# Side-chain replacements in an antibody against an XRE family regulator

A loop lysine of the target, an XRE family transcriptional regulator from Pseudomonadota, met two light-chain aspartates in the starting antibody Fv. Nearby, the heavy chain lay against helices bearing both nonpolar and charged side chains. All structures and outcomes here were computed, and none was tested experimentally.

Target sequence: MKQMTDGKIAHITPADGNIFADLGVAADEAQQLKQQAEQEAAQLLNLKRQLMNEIAGWIDEHHLKQAEVARRLHISRPRVSDVVNQKTSKFTLDALVLMLARLGKPVTLQVG

Starting design: VH: QVQLQESGPGLVKPSETLSLTCTVSGFSGTFTWDHWVRQAPGKGLEWLGVIVSGDDPNYNTPFTSRLTISVDTSKNQFSLKLSSVTAADTAVYYCARLGVTTDPHWGQGTLVTVSS VL: EIVLTQSPDFQSVTPKEKVTITCRASQSVDEDLHWYQQKPDQSPKLLIKHASELVSGIPSRFSGSGSGTDFTLTINSLEAEDAATYYCQQDSSKIHTFGQGTKLEIK

Backbone model:
């Protein structure tokens, strides 16, 4: 539905579907934007998972217990479990990059 | 090849303690999540608890007073003890291990019957 | 405590058809919802982890979707070997839970 700007009561448009066509176009555009946002969120989750896998691999390689990992990463014991179990909502990319730096594993970026 | 095998008595008397051991072979990690899950005949899966290597276990709420989960790292084993059992504790008991970089590995399950 | 409610409890399906199973959580579990398959007299087998991540070795006809409280397992072209009971499971909280199960049979 189009919004009218003057203080008058808006005239109802003819039934030739003008208002419905606008709504249909808006619905199609909203669906496309939703799909794009979902693709972008999936890419972010994939990047987080890649970094979390690197941290997990380092933990596994060094045979460390949870408490020692927590001290080295400067995070709590529950967060160590969250990294290994891929709880992506618990971390930002910034935090993950810093954790890898603390392990001596520098992160470099490649933008395709 | 990671393999998990449950062992212990298949018949336990009411009011006694159910005791099971899960023996793990072919696993090379040290940071693990070791779970016990059970399934009463004809029923769904019920999570009992987990122990993380070198930490305290988490138990499902109904079992906090009766359940003990422990680890023996020297034997690559983890264990379940459930005290004061009744017929309601009759089930197939599964052990499972999750490693740092691996999906869970499950034992084949062992039936424990609680009966006089 | 987080309760997982699956739907349907039971479904009889024809091979090659699409099957949809739902799981509703009593509170948000984020993406920490997993799907297991269990055939008679067998251990549970992980199919989908973190709502949508297909486990290595699982056929691509299986897929998962959802986040928060509403989740779906889909089998796109059912095969006879897919006759089993399916469980959702959450590990968002310290206390893990399984759904009550959905049994699929082949017509």
């Amino acid at each position: 539905m189009k919004q009218m700007t003057d203080g008058k009561i808006a005239h109802i448009t003819p039934a030739d579907g003008n208002i419905f066509a606008d709504l249909g176009v808006a619905a199609d555009e909203a669906q496309q934007l939703k799909q794009q946002a979902e693709q972008e969120a999936a890419q972010l989750l994939n990047l987080k998972r890649q970094l979390m896998n690197e941290i997990a691999g380092w933990i596994d390689e060094h045979h460390l217990k949870q408490a020692e990992v927590a001290r080295r990463l400067h995070i709590s014991r529950p967060r160590v479990s969250d990294v290994v179990n891929q709880k992506t909502s618990k971390f930002t990319l910034d935090a993950l990059v810093l954790m890898l730096a603390r392990l001596g594993k520098p992160v470099t970026l490649q933008v395709g | 090849q990671v393999q998990l095998q449950e062992s212990g008595p298949g018949l336990v008397k009411p009011s006694e303690t159910l005791s099971l051991t899960c023996t793990v072979s072919g696993f090379s990690g040290t940071f693990t999540w070791d779970h016990w899950v059970r399934q009463a005949p004809g029923k769904g899966l019920e999570w009992l608890g987990v122990i993380v290597s070198g930490d305290d276990p988490n138990y499902n709420t109904p079992f906090t007073s009766r359940l003990t989960i422990s680890v023996d790292t020297s034997k690559n084993q983890f264990s379940l003890k459930l005290s004061s059992v009744t017929a309601a504790d009759t089930a197939v008991y599964y052990c499972a291990r999750l490693g740092v970089t691996t999906d869970p590995h499950w034992g084949q399950g062992t039936l424990v019957t609680v009966s006089s | 405590e987080i309760v997982l409610t699956q739907s349907p409890d039971f479904q009889s399906v024809t091979p090659k058809e699409k099957v949809t199973i739902t799981c509703r959580a009593s509170q948000s579990v984020d993406e920490d919802l997993h799907w297991y398959q269990q055939k008679p007299d067998q251990s549970p087998k992980l199919l989908i982890k973190h709502a949508s991540e297909l486990v290595s070795g699982i056929p691509s006809r299986f897929s998962g979707s959802g986040s928060g409280t509403d989740f779906t397992l889909t089998i796109n072209s059912l095969e006879a070997e897919d006759a089993a009971t399916y469980y959702c499971q959450q590990d968002s909280s310290k206390i893990h839970t399984f759904g009550q199960g959905t049994k699929l049979e082949i017509k």

Numbering runs sequentially along each chain. Antibody residues are labelled heavy or light, and each mutant was compared with the working design, the best one up to that point.

## 1. Light position 91

With D to K at light position 91, the binder was predicted to underperform the working design. This CDR-L3 aspartate had formed a salt bridge with target K87, whereas the mutant could not be placed reliably on the target. Putting one positive charge beside another probably turned attraction into repulsion. The aspartate stayed.

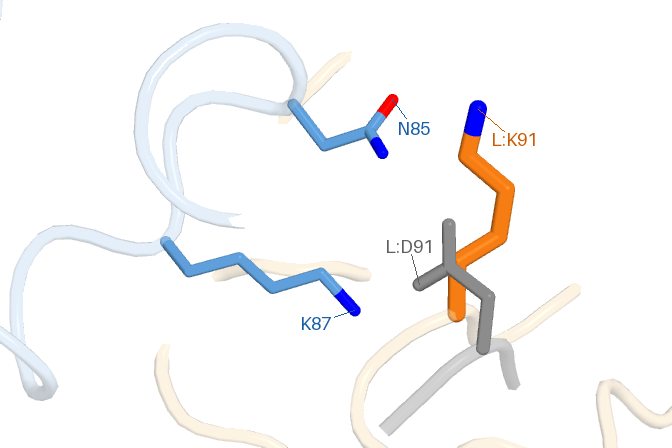
D to K at light position 91 near target N85 and K87, with the old side chain gray, the new one orange and target residues blue. These views use one predicted model apiece and draw its polar contacts as dashes; the description keeps to bonds found in a majority of the models.

## 2. Heavy position 98

The replacement was L to K at heavy position 98, and its predicted standing was far above the working design. In CDR-H3, leucine had only grazed target N85, and lysine grazed target V84 and N85. Elsewhere, heavy T30 gained packing against target L64 and hydrogen bonds to the backbone of target L64 and K65. The local contacts explained little, so the benefit may have come from better seating of the heavy chain. The lysine was carried forward.

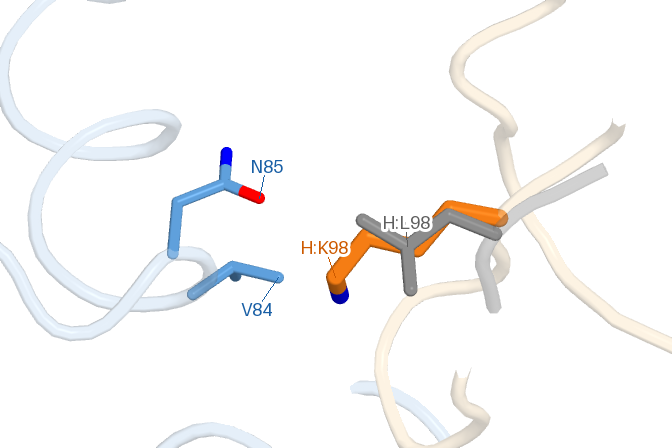
L to K at heavy position 98, beside target V84 and N85.

## 3. Heavy position 31

If F to L at heavy position 31 went ahead, the prediction was that the working design would remain the better binder. The CDR-H1 phenylalanine had rested against target I59, K65 and Q66, but leucine kept only Q66. Neighbouring heavy T30 also lost its packing on target L64 and traded a backbone hydrogen bond from target K65 to H63. Leucine apparently covered too little of this surface, and phenylalanine was retained.

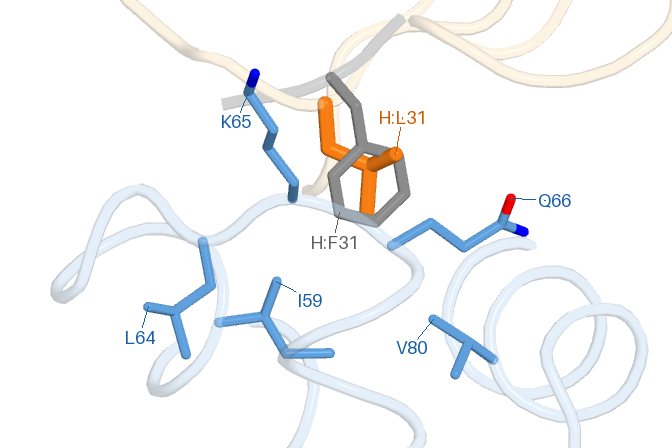
F to L at heavy position 31, among target I59, K65, Q66 and V80.

## 4. Heavy position 33

Here is what W to F at heavy position 33 did: it raised predicted affinity. The CDR-H1 tryptophan had packed against target S81 and V84 and hydrogen-bonded to S81. Phenylalanine gave up that bond but kept the packing and extended it to target N85, while heavy F31 lost contact with target I59. The fit of the smaller ring seemed to outweigh those losses, and this mutant became the working design.

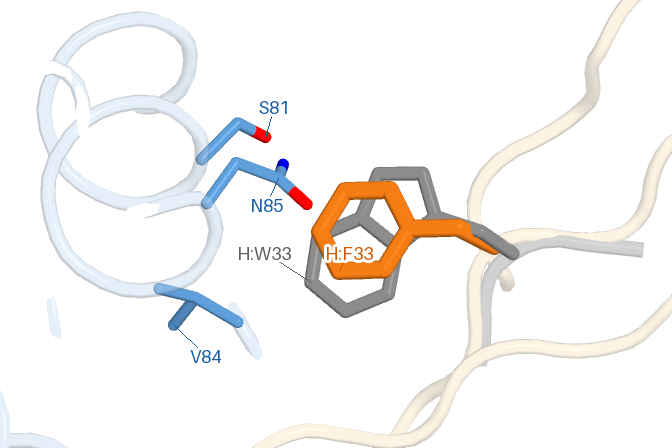
W to F at heavy position 33, with target S81, V84 and N85.

## 5. Heavy position 55 and light position 92

The mutant with D to Y at heavy position 55 and S to D at light position 92, modelled with the target, appeared to be a far weaker binder. Heavy D55 in CDR-H2 had only brushed target Q66 and R77, and light S92 in CDR-L3 had brushed target K87. No dependable binding arrangement emerged for the mutant. Such faint contacts did not explain the large loss, and neither replacement could be blamed individually. Both were dropped.

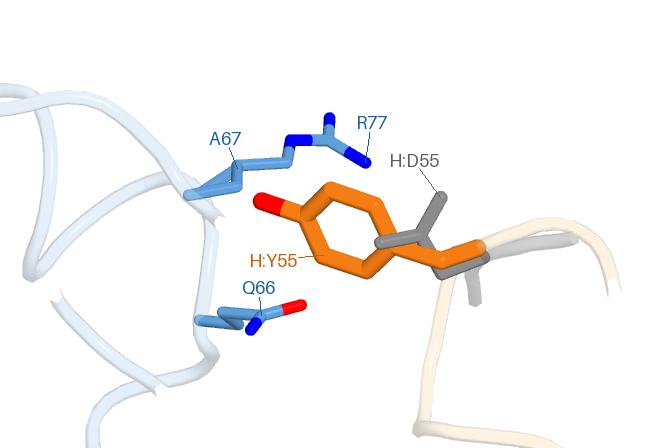
D to Y at heavy position 55, laid onto the earlier design's pose near target Q66, A67 and R77.

## 6. Heavy position 101

Were the binder to take on T to I at heavy position 101, the expected result would be essentially unchanged binding. The CDR-H3 threonine had packed against target A56 and D60 and hydrogen-bonded to D60. Isoleucine kept the packing without the bond, suggesting that the hydroxyl was dispensable. With no advantage to the change, threonine stayed.

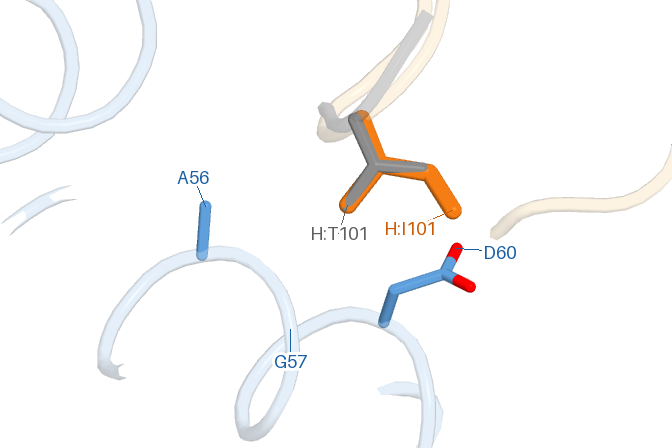
T to I at heavy position 101, against target A56, G57 and D60.

## 7. Light position 31

When E to N at light position 31 was assessed, the binder was predicted to perform like the working design. The CDR-L1 glutamate had leaned on target L45, while the shorter, neutral asparagine only skimmed target L45, R49 and T88. Neither the charge nor that packing seemed to contribute much. The glutamate remained.

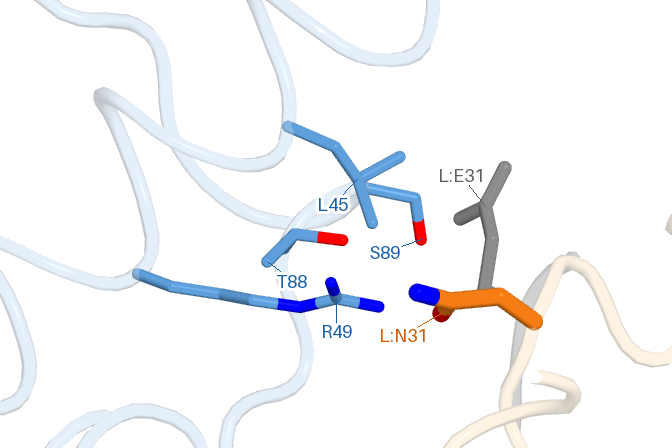
E to N at light position 31, near target L45, R49, T88 and S89.

## 8. Heavy position 31

For F to S at heavy position 31, the computed standing was far below the working design. Phenylalanine had packed against target K65 and Q66, whereas serine scarcely reached target L64, K65 and Q66. Heavy T30 again lost its packing on target L64. Together with the leucine result, this suggested a need for a large nonpolar surface here, so the ring was kept.

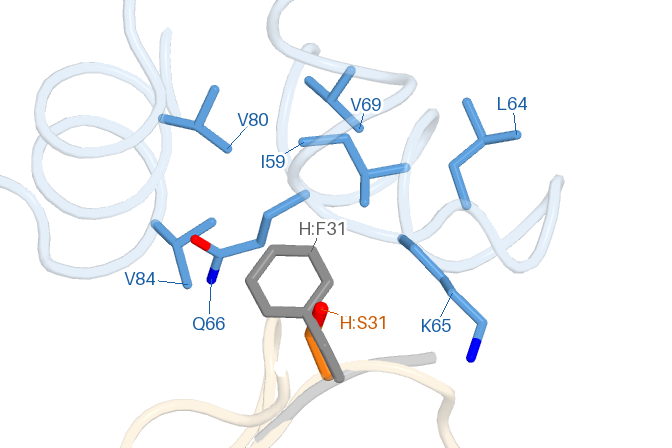
F to S at heavy position 31, with target I59, L64, K65, Q66 and V80.

## 9. Heavy position 101

If T to P at heavy position 101 was adopted, the working design was expected to be the better binder. Threonine's contacts with target A56 and D60 disappeared, and proline made no lasting ones. Heavy V100 lost its packing on target I59, and light H50 lost a backbone hydrogen bond with target R49, although heavy F31 gained target I59 and V80. Since isoleucine had been tolerated, proline's constrained backbone may have reshaped CDR-H3. It was not kept.

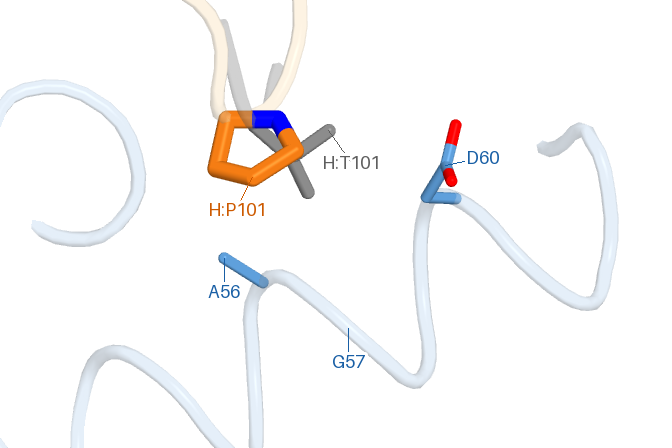
T to P at heavy position 101, beside target A56, G57 and D60.

## 10. Heavy position 30

Here is what T to M at heavy position 30 did: it left predicted affinity about the same. The CDR-H1 threonine had packed against target H63 and L64 and hydrogen-bonded to the backbone of L64 and K65. Methionine packed only against target K65, and light D30 lost packing on target S89. Heavy F31, however, gained target I59, V80 and V84, which perhaps offset the losses. The working design was unchanged.

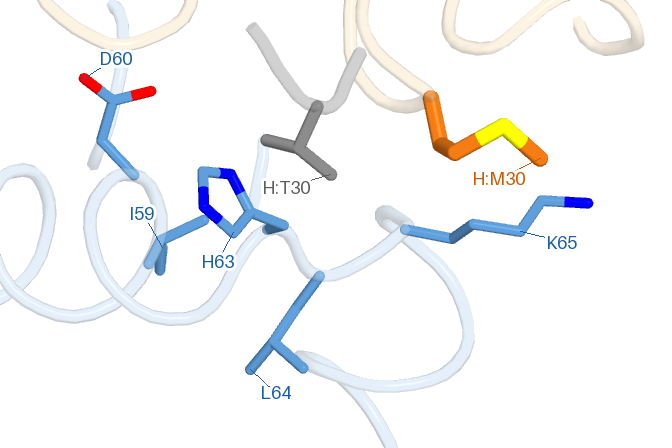
T to M at heavy position 30, near target H63, L64 and K65.

## 11. Heavy position 33 and light position 31

Modelled in the complex, the mutant with F to Q at heavy position 33 and E to W at light position 31 was seemingly a weaker binder. Glutamine exchanged the ring's packing on target S81, V84 and N85 for a hydrogen bond to N85, while tryptophan lay against target L45 as glutamate had. Among other shifts, light D91 lost its salt bridge with target K87. The missing ring was a plausible cause, but the paired test could not isolate it. Neither replacement was carried forward.

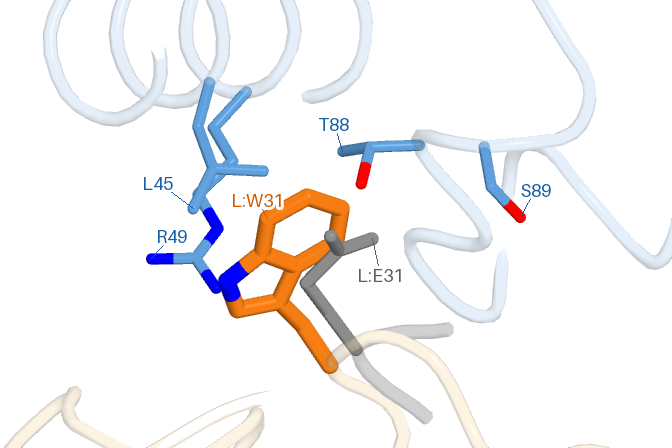
E to W at light position 31, with target L45, R49, T88 and S89.

## 12. Heavy position 101

Had the binder taken on T to V at heavy position 101, predicted binding would have stayed much the same. Valine, close to threonine in shape, preserved the packing on target A56 and D60 without the hydrogen bond. As with isoleucine, a side chain branched next to the backbone appeared sufficient. Threonine was retained.

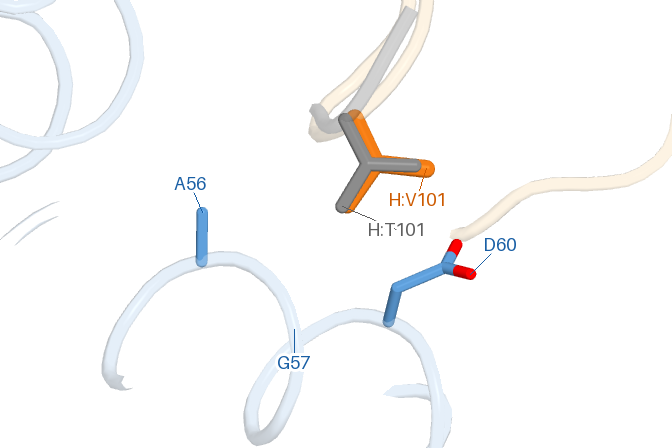
T to V at heavy position 101, facing target A56, G57 and D60.

## 13. Heavy position 98

Assessed with K to I at heavy position 98, the binder fell below the working design in predicted binding. In the working design, the lysine by now hydrogen-bonded to the backbone of target V84, whereas isoleucine found no consistent partner. Heavy T30 lost its hold on target L64 and heavy V100 on target I59, despite gains at heavy F31 and light D32. Both leucine and isoleucine had now trailed lysine, suggesting that its reach and polar tip mattered. Lysine stayed.

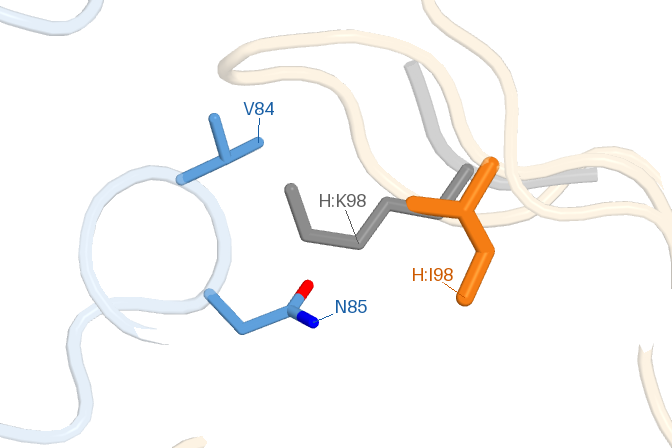
K to I at heavy position 98, beside target V84 and N85.

## 14. Heavy positions 30 and 53

The replacements were T to S at heavy position 30 and S to D at heavy position 53, and together they were predicted to outperform the working design. Heavy S30 kept threonine's contact with target H63 and its bond to the L64 backbone. It gave up the L64 packing and K65 bond, but added packing on target I59 and D60 and a backbone hydrogen bond with D60.

In CDR-H2, heavy S53 had lacked a stable partner. Aspartate packed against target K65 and Q66, formed a salt bridge with K65 and hydrogen-bonded to the Q66 backbone. Heavy G29 also bonded to target H63, and heavy F31 gained target I59 and V80. The new charge pair plausibly helped, though neither replacement was tested alone. Both were kept.

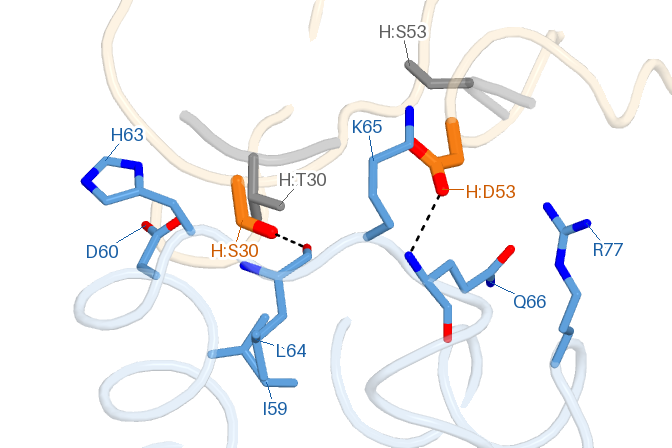
T to S at heavy position 30 and S to D at heavy position 53, with target I59, D60, H63, K65 and Q66.

## 15. Heavy position 55 and light position 30

If D to E at heavy position 55 and D to E at light position 30 went ahead, the mutant was predicted to roughly match the working design. Heavy E55 preserved the salt bridge that aspartate by then made with target R77, and light E30 in CDR-L1 preserved a hydrogen bond to target S89. The longer acids apparently did the same jobs, and the aspartates remained.

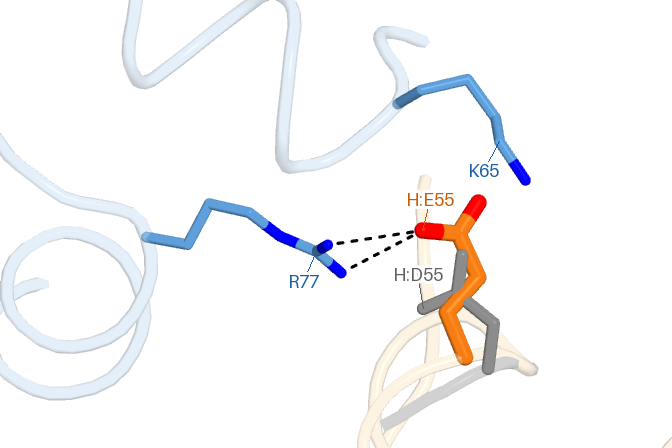
D to E at heavy position 55, near target K65 and R77.

## The resulting design and what the target favored

Mutant 14 was the best overall, with a confidently modelled interface and far better predicted binding than the start. Its replacements were all in the heavy chain: T to S at position 30, W to F at 33, S to D at 53 and L to K at 98.

Final design: VH: QVQLQESGPGLVKPSETLSLTCTVSGFSGSFTFDHWVRQAPGKGLEWLGVIVDGDDPNYNTPFTSRLTISVDTSKNQFSLKLSSVTAADTAVYYCARKGVTTDPHWGQGTLVTVSS VL: EIVLTQSPDFQSVTPKEKVTITCRASQSVDEDLHWYQQKPDQSPKLLIKHASELVSGIPSRFSGSGSGTDFTLTINSLEAEDAATYYCQQDSSKIHTFGQGTKLEIK

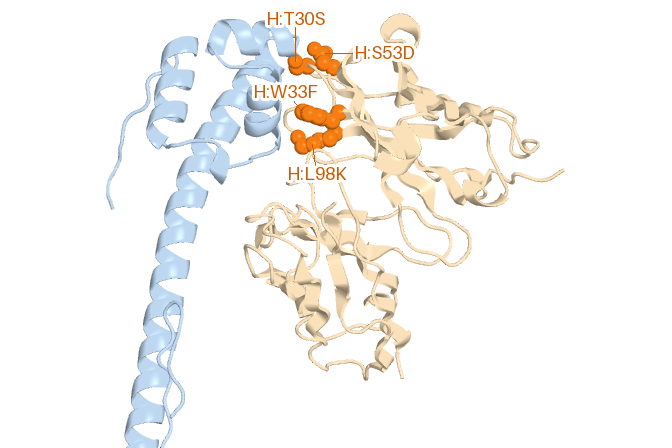
The final complex, with the target pale blue, the binder pale orange and side chains that differ from the start as orange spheres.

The predictions favored phenylalanine at heavy 31, against target I59, K65, Q66 and V80, and at heavy 33, against target S81, V84 and N85. In CDR-H3 they favored lysine at heavy 98 and accepted threonine, valine or isoleucine at heavy 101, beside the packing supplied by heavy V100. Around these, acids met the target's positive charges: heavy 53 at target K65, heavy 55 at target R77, and light 32 and 91 at target K87. The aspartate at heavy 53 was favored in combination with serine at heavy 30.

The predictions argued against smaller, nonaromatic side chains at heavy 31, branched nonpolar ones at heavy 98, proline at heavy 101 and a positive charge at light 91, facing target K87.